The target was a DUF2384 domain-containing protein from Chitinophaga.

Target sequence: MNASPVKGKSGKEEREKSFVKKGGGDLLDSFESILGLQTIMFTEKEKIVKRGISKEQLAAIKEVFEFDYNTLSDLLAVTDRTLHLKKGKETFSMIVSDRIMALVELYSYGYAVFGDKDLFHTWMKSPNRALGGRMPLEVIETHPGLLEVRSLIRKVRKGV

Starting binder: MSQEEAIEENEEEYNELLQKKYGKKYKKLKKELKKAKKKKDKKKIEKEIKEVIDDFVHMDRVFLSNFYGKEEAEKRVKEQYKEFIKA

The structures here were computed, and each reported change in binding is likewise a prediction, not a measurement.

## Trial 1: A6W, Y22L, S65W

The starting design served as the first working design. Two of the mutations fell on the binder's helix 1, where A6 sat at the margin of the target's P127 and Y22 at the margin of the target's L119. The third, on helix 2, replaced S65, which only grazed the target's R129.

Together, A6W, Y22L and S65W were predicted to lower this binder's affinity, so the working design stayed as it was. W6 reached the target's S126 and P127, but L22 lost its footing and W65 gained nothing. The pose also shifted: binder K21 formed salt bridges with the target's D116 and D118, while binder E13 lost its contacts with T122. A likely reason is that the bulk of the new tryptophans disturbed the fit elsewhere, though the three changes cannot be separated.

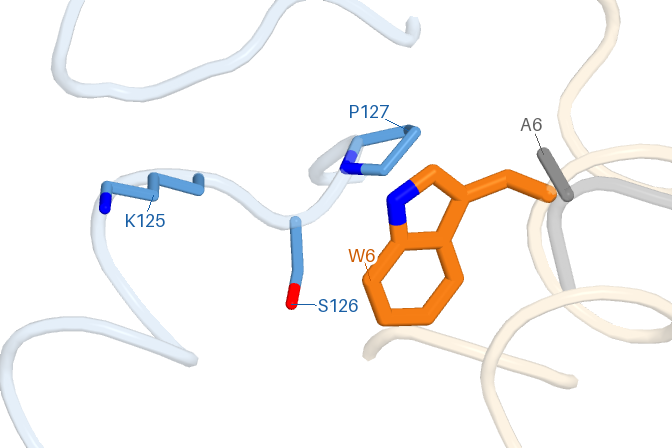
Close-up of A6W, with the old side chain in gray, the new one in orange and the target's K125, S126 and P127 in blue; the old binder is laid onto the new pose. Only one of the repeated predictions is pictured each time, with dashes for its possible hydrogen bonds; the text counts only contacts that most of the models share.

## Trial 2: E13K

This single mutation replaced an acidic residue on helix 1 with a basic one. E13 had hydrogen-bonded to the target's T122 and rested against it.

Versus the working design, the E13K variant was probably the stronger binder, and it became the new working design. K13 still lay against T122 but no longer hydrogen-bonded to it. The contacts therefore do not explain the predicted gain. One possibility is that a negative charge was unfavorable at this spot.

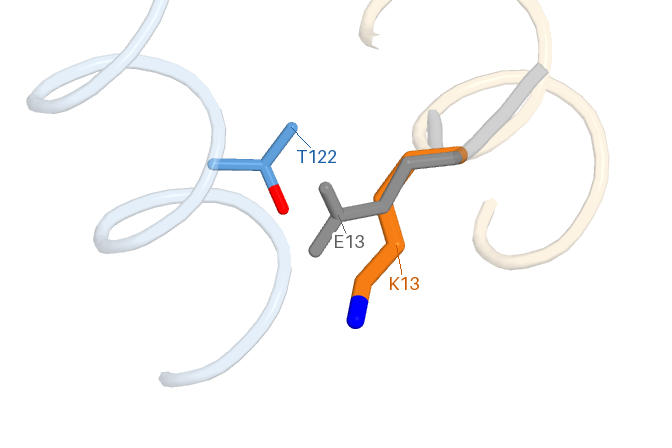
Close-up of E13K beside the target's T122.

## Trial 3: Y14L, H58A, V62A

All three mutations trimmed side chains. On helix 1, Y14 sat at the fringe of the target's L119 and T122. On helix 2, H58 hydrogen-bonded to the backbone of the target's V156 and lay against K158, while V62 also contacted V156.

Compared with the working design, the Y14L, H58A and V62A combination was predicted to reduce affinity for the target by a large margin, and it was not carried forward. A58 kept only slight contact with the target's V156 and R157, A62 still touched V156, and L14 stayed marginal. Binder D55 switched its salt bridge from the target's K158 to R157. The likeliest reason is the loss of H58's polar side chain, since alanine cannot make that hydrogen bond, but the other two changes may have contributed.

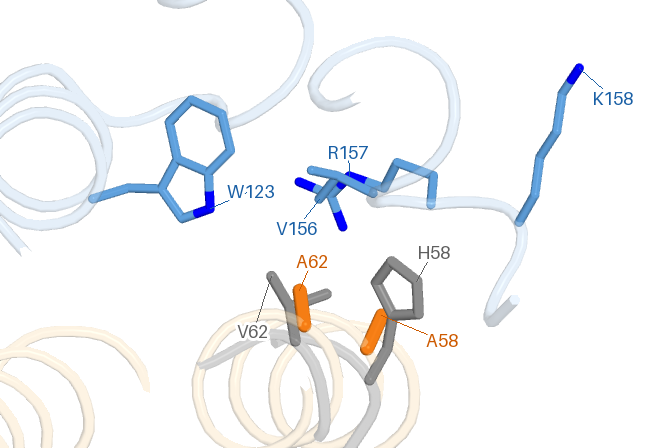
Close-up of H58A and V62A near the target's W123, V156, R157 and K158.

## Trial 4: Y14F

This mutation, made alone, removed only the hydroxyl group of Y14, which still sat at the edge of the target's L119 and T122.

Y14F was predicted to leave this binder's affinity essentially unchanged, and the working design kept its tyrosine. F14 settled more firmly against L119, and neighboring L17 gained contact with T122. Against that, binder L18 lost L119, and K21 lost a hydrogen bond to the backbone of the target's F114. The gains and losses plausibly cancelled.

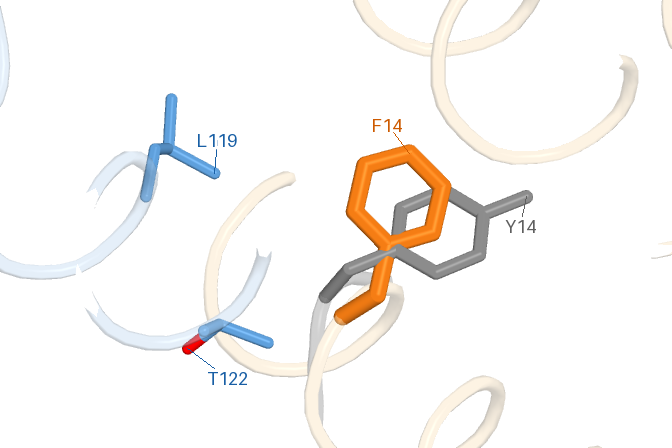
Close-up of Y14F near the target's L119 and T122.

## Trial 5: L17M

L17, on helix 1, lay against the target's D118 and L119. The mutation swapped it for methionine, another nonpolar residue but an unbranched and more flexible one.

Versus the working design, the L17M variant was probably the weaker binder, and it was set aside. This was despite a longer list of contacts: M17 touched D118, L119 and T122, N10 reached the target's P127, and K21 formed a salt bridge with D116. K21 did lose its hydrogen bond to the backbone of F114. The contacts do not clearly account for the result; the greater flexibility of methionine may have carried a cost.

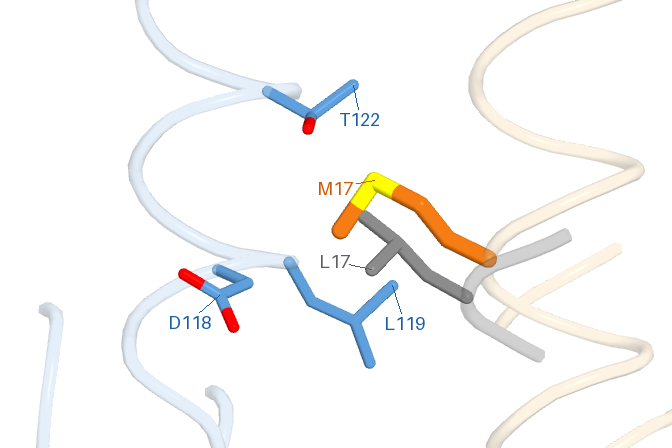
Close-up of L17M near the target's D118, L119 and T122.

## Trial 6: D55E, F63L, Y68R

D55, on helix 2, formed a salt bridge with the target's K158. F63, on the same helix, lay against four target residues: F114, L119, T122 and W123. Y68, in the loop after helix 2, only brushed the target's R129.

Compared with the working design, the D55E, F63L and Y68R combination was predicted to reduce affinity for the target severely, so it was dropped. E55 kept the negative charge but made no steady contact. L63 retained only W123, and R68 remained marginal. Binder I7 also lost the target's P127. The smaller, non-aromatic side chain at 63 and the lost salt bridge at 55 are both plausible causes, and the trial does not separate them.

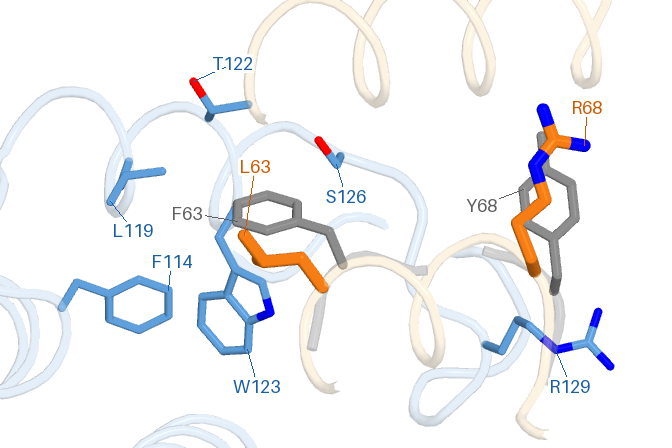
Close-up of F63L and Y68R near the target's F114, L119, T122, W123, S126 and R129.

## Trial 7: F63H, G69P, A87V

F63 was changed again, this time to a smaller, polar ring. G69, in the loop after helix 2, grazed the target's R129, and A87, at the binder's C-terminal end, had no steady contact.

The combined effect of F63H, G69P and A87V on this binder was a predicted loss of affinity, and the working design was retained. H63 made only faint contact with the target's T122, W123 and S126. P69 and V87 changed little at the interface. Binder Y14 moved onto L119 and T122, and N66 hydrogen-bonded to the target's N128, but I7 lost P127. The likely reason is that a polar histidine suited this largely nonpolar patch less well than phenylalanine.

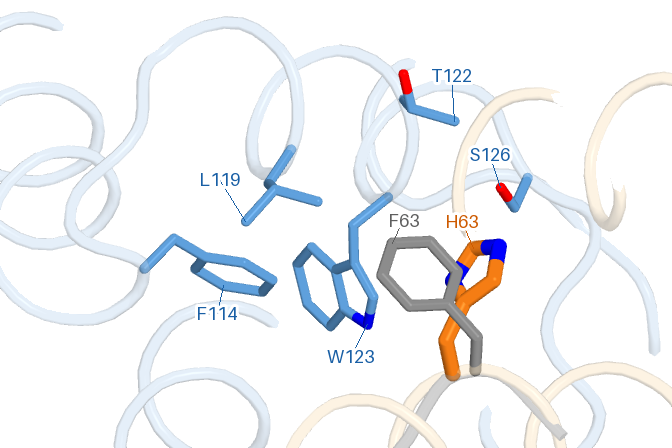
Close-up of F63H near the target's F114, L119, T122, W123 and S126.

## Trial 8: K13H, F67Q, G69H

K13, the lysine adopted earlier, lay against the target's T122. F67, near the end of helix 2, contacted the target's S126, and G69 skirted R129.

Versus the working design, the K13H, F67Q and G69H variant was probably an equally good binder, so nothing was carried forward. H13 still touched T122. Q67 spread thinly over S126, P127, N128 and R129, while H69 hydrogen-bonded to R129. Binder F63 traded F114 and L119 for S126, and I7 lost P127. New polar contacts around R129 may have offset the nonpolar contacts given up.

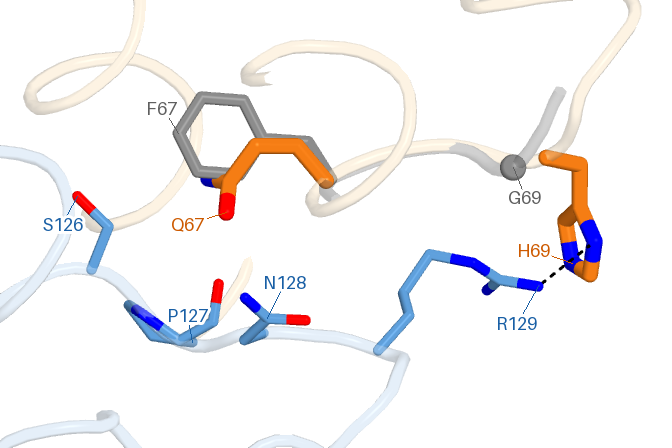
Close-up of F67Q and G69H near the target's S126, P127, N128 and R129.

## Trial 9: I7Y, K21M, M59L

I7, on helix 1, rested on the target's P127. K21, further along that helix, hydrogen-bonded to the backbone of the target's F114 and G115 and lay against D116. M59, on helix 2, contacted F114.

Compared with the working design, the I7Y, K21M and M59L combination was predicted to cut affinity for the target heavily, and it was rejected. Y7 kept P127. M21 touched D116 and L119 but lost both hydrogen bonds, and L59 came only marginally near F114, L119 and V156. The most likely reason is that an uncharged, nonpolar methionine could not replace lysine beside an acidic aspartate, although M59L may also have contributed.

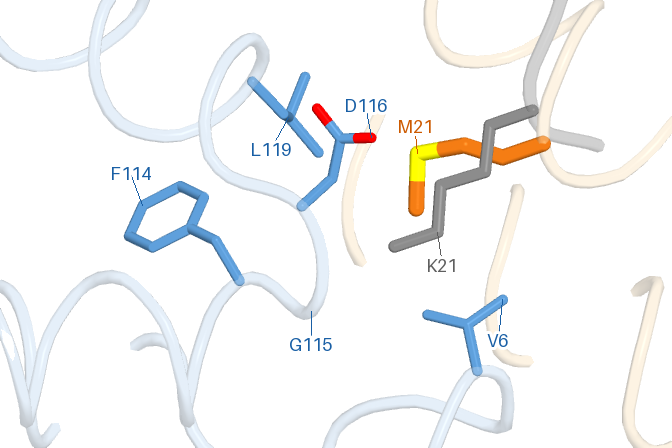
Close-up of K21M near the target's V6, F114, G115, D116 and L119.

## Trial 10: N10S, F67L, Y68F

N10, on helix 1, hydrogen-bonded to the target's S126 and lay against it. F67 also contacted S126, and Y68 brushed R129.

Together, N10S, F67L and Y68F were predicted to raise this binder's affinity, and all three were carried into the new working design. S10 preserved the hydrogen bond to S126, L67 moved onto P127, and F68 stayed at the edge of R129. Binder Y14 gained L119 and T122, while F63 gave up F114, L119 and T122 and gained S126. A nonpolar leucine meeting a nonpolar proline is a reasonable explanation, but the credit cannot be assigned to one mutation.

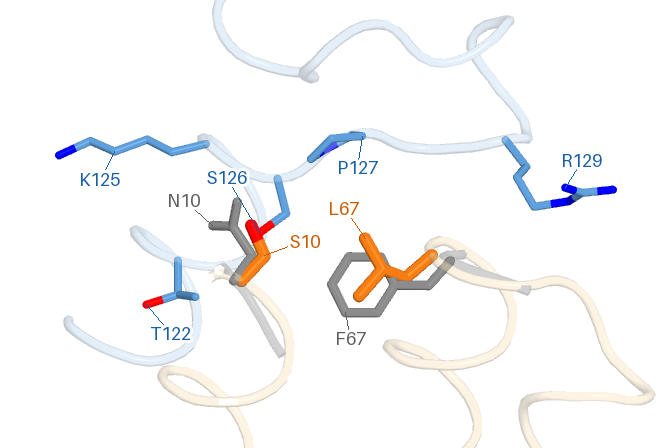
Close-up of N10S and F67L near the target's T122, K125, S126, P127 and R129.

## Trial 11: V62W, N66T, L67V

All three mutations lay on helix 2. V62 contacted the target's V156. N66 hydrogen-bonded to W123 and N128, and its backbone paired with that of R129. L67 lay against P127.

Versus the working design, the V62W, N66T and L67V variant was probably the weaker binder, and it was discarded. W62 made many new contacts, with F114, W123, L152, K155 and V156, including a hydrogen bond to the backbone of L152. T66 kept its hydrogen bonds, but V67 no longer contacted P127, and K21 lost its hydrogen bond to the backbone of G115. The shorter valine at 67 may have cost useful nonpolar contact; the many contacts of W62 evidently did not compensate.

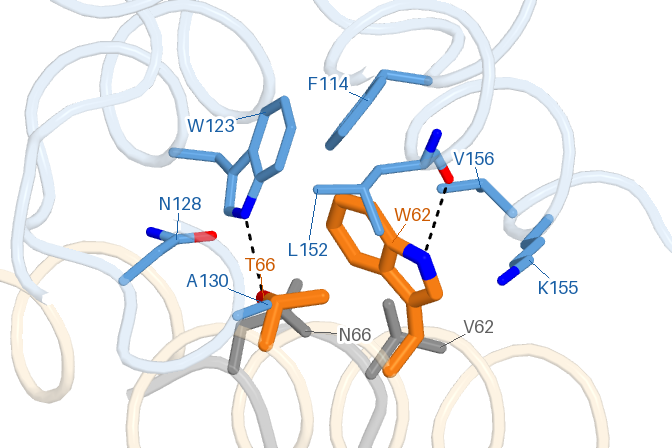
Close-up of N66T and V62W near the target's F114, W123, N128, A130, L152, K155 and V156.

## Trial 12: S10T, Y14N, N66F

S10 hydrogen-bonded to the target's S126, Y14 lay against L119 and T122, and N66 held its hydrogen bonds to W123, N128 and the backbone of R129.

Compared with the working design, the S10T, Y14N and N66F combination was predicted to reduce affinity for the target drastically, and it was abandoned. The model could not place this binder reliably on the target, so there were no new contacts to interpret. Putting a polar asparagine where an aromatic ring had met L119, and a nonpolar ring where an amide had hydrogen-bonded, may have been to blame.

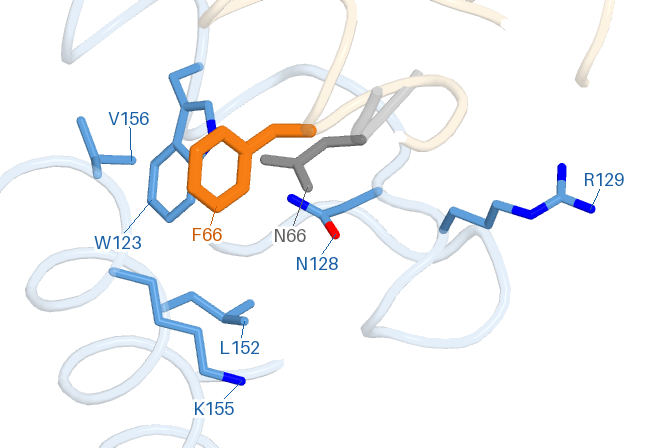
Close-up of N66F near the target's W123, N128, R129, L152, K155 and V156.

## Trial 13: L64A, N66S, E83K

L64, on helix 2, and E83, on helix 3, had no steady contact with the target. N66 made the same hydrogen bonds as before the previous trial.

The net effect of L64A, N66S and E83K on this binder was predicted to be nil, and the working design was kept. S66 retained only the backbone pairing with R129, A64 and K83 remained clear of the target, and F63 regained T122. The side-chain contacts of N66 with W123 and N128 may therefore matter less than the backbone pairing.

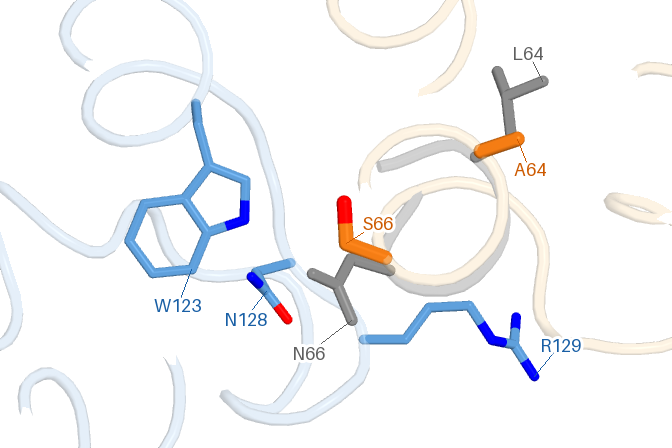
Close-up of N66S and L64A near the target's W123, N128 and R129.

## Trial 14: Q3Y, Y14F, G69E

Q3, near the start of helix 1, skimmed the target's G133. Y14 lay against L119 and T122, and G69 sat at the edge of R129.

Versus the working design, the Q3Y, Y14F and G69E variant was probably the stronger binder, and all three mutations were adopted. Y3 contacted P127 and G133, F14 added F114 to its existing contacts, and E69 lay against R129. Binder A6 also gained P127, and S10 settled against S126. Added contact at several points is the likely reason. Y14F alone had earlier been predicted neutral, in a different background, so it cannot be given the credit.

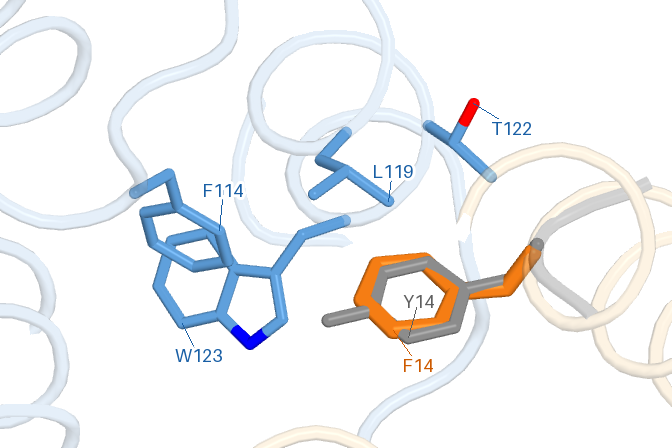
Close-up of Y14F near the target's F114, L119, T122 and W123.

## Trial 15: F14H, D55N, E69Q

F14 lay against the target's F114, L119 and T122, D55 formed its salt bridge with K158, and E69 contacted R129.

Compared with the working design, the F14H, D55N and E69Q combination was predicted to reduce affinity for the target, and it was turned down. H14 made only light contact with L119 and T122, N55 exchanged the salt bridge for a hydrogen bond to K158, and Q69 stayed against R129. Lost negative charge opposite basic target residues, together with a more polar ring at 14, probably explains the result.

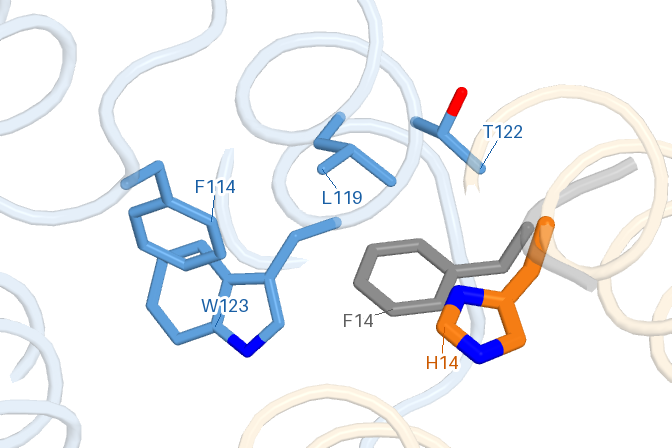
Close-up of F14H near the target's F114, L119, T122 and W123.

## Trial 16: S65N

S65, on helix 2, was replaced on its own. It had come only marginally near the target's R129.

S65N was predicted to leave this binder's affinity much as it was, and the serine was retained. N65 was no closer to R129 than S65 had been, which fits a position at the rim of the interface.

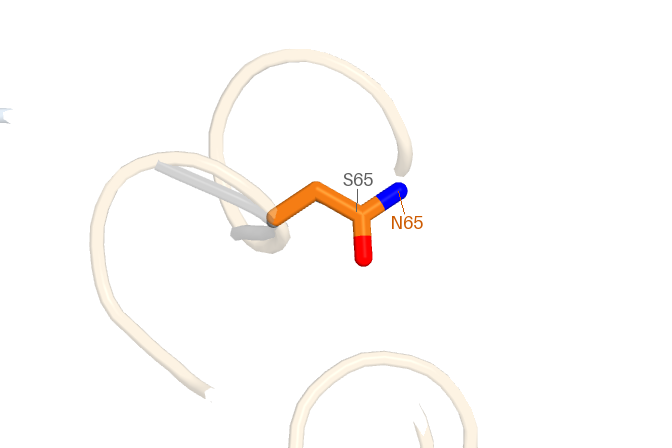
Close-up of S65N, with no target residue close enough to be drawn.

## Trial 17: A6F, K13N, H58W

A6 lay against the target's P127 and K13 against T122. H58 hydrogen-bonded to the backbone of V156 and contacted K158.

Versus the working design, the A6F, K13N and H58W variant was probably an equally good binder, and it was not adopted. F6 reached S126, P127 and M135. W58 kept the hydrogen bond to the backbone of V156 and added contact with R157, and Y3 gained a hydrogen bond to the backbone of G133. N13, however, barely met T122, and I7 lost P127. The gains and losses may have balanced.

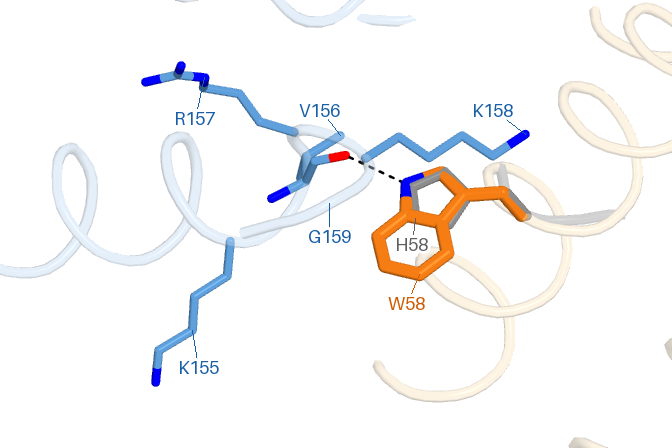
Close-up of H58W near the target's K155, V156, R157, K158 and G159.

## The best design and what the target favors

The best design was the one adopted in trial 14. It carried E13K, N10S, F67L, Y68F, Q3Y, Y14F and G69E, and was predicted to bind far more strongly than the starting design.

Final binder: MSYEEAIEESEEKFNELLQKKYGKKYKKLKKELKKAKKKKDKKKIEKEIKEVIDDFVHMDRVFLSNLFEKEEAEKRVKEQYKEFIKA

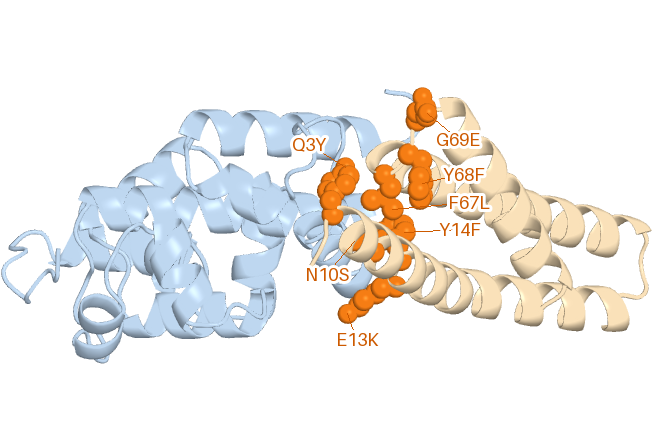
The whole final complex, with the target in pale blue, the binder in pale orange and the side chains that differ from the start as orange spheres.

The predictions favor a nonpolar core facing the target's F114, L119, T122 and W123. Leucine at binder position 17 has the clearest support, because methionine alone was predicted to be worse. Position 14 favors an aromatic ring, phenylalanine or tyrosine; leucine, asparagine and histidine all appeared in weaker combinations. Phenylalanine at 63 is likewise favored over leucine or histidine, with the same caveat.

Around this core, charge and hydrogen bonding appear to matter. Lysine at 21 suits D116 and the backbone of F114 and G115, and aspartate at 55 suits K158; neither glutamate nor asparagine did as well there, in combination. Position 58 favors a side chain able to hydrogen-bond to the backbone of V156, as histidine and tryptophan both did. At 13, replacing glutamate with lysine alone was predicted to help, and histidine and asparagine were tolerated in its place within combinations.

Near P127 and R129, the predictions favor tyrosine at 3, leucine at 67 and glutamate at 69, though these came in with other mutations. Serine at 10 keeps a hydrogen bond to S126. Position 66 tolerated serine, while phenylalanine there belonged to a combination that could not be placed reliably.

The choices to avoid are polar replacements in the nonpolar core, loss of the charges at 21 and 55, and bulk added for its own sake: tryptophan at 62 gained many contacts within a combination still predicted to be weaker.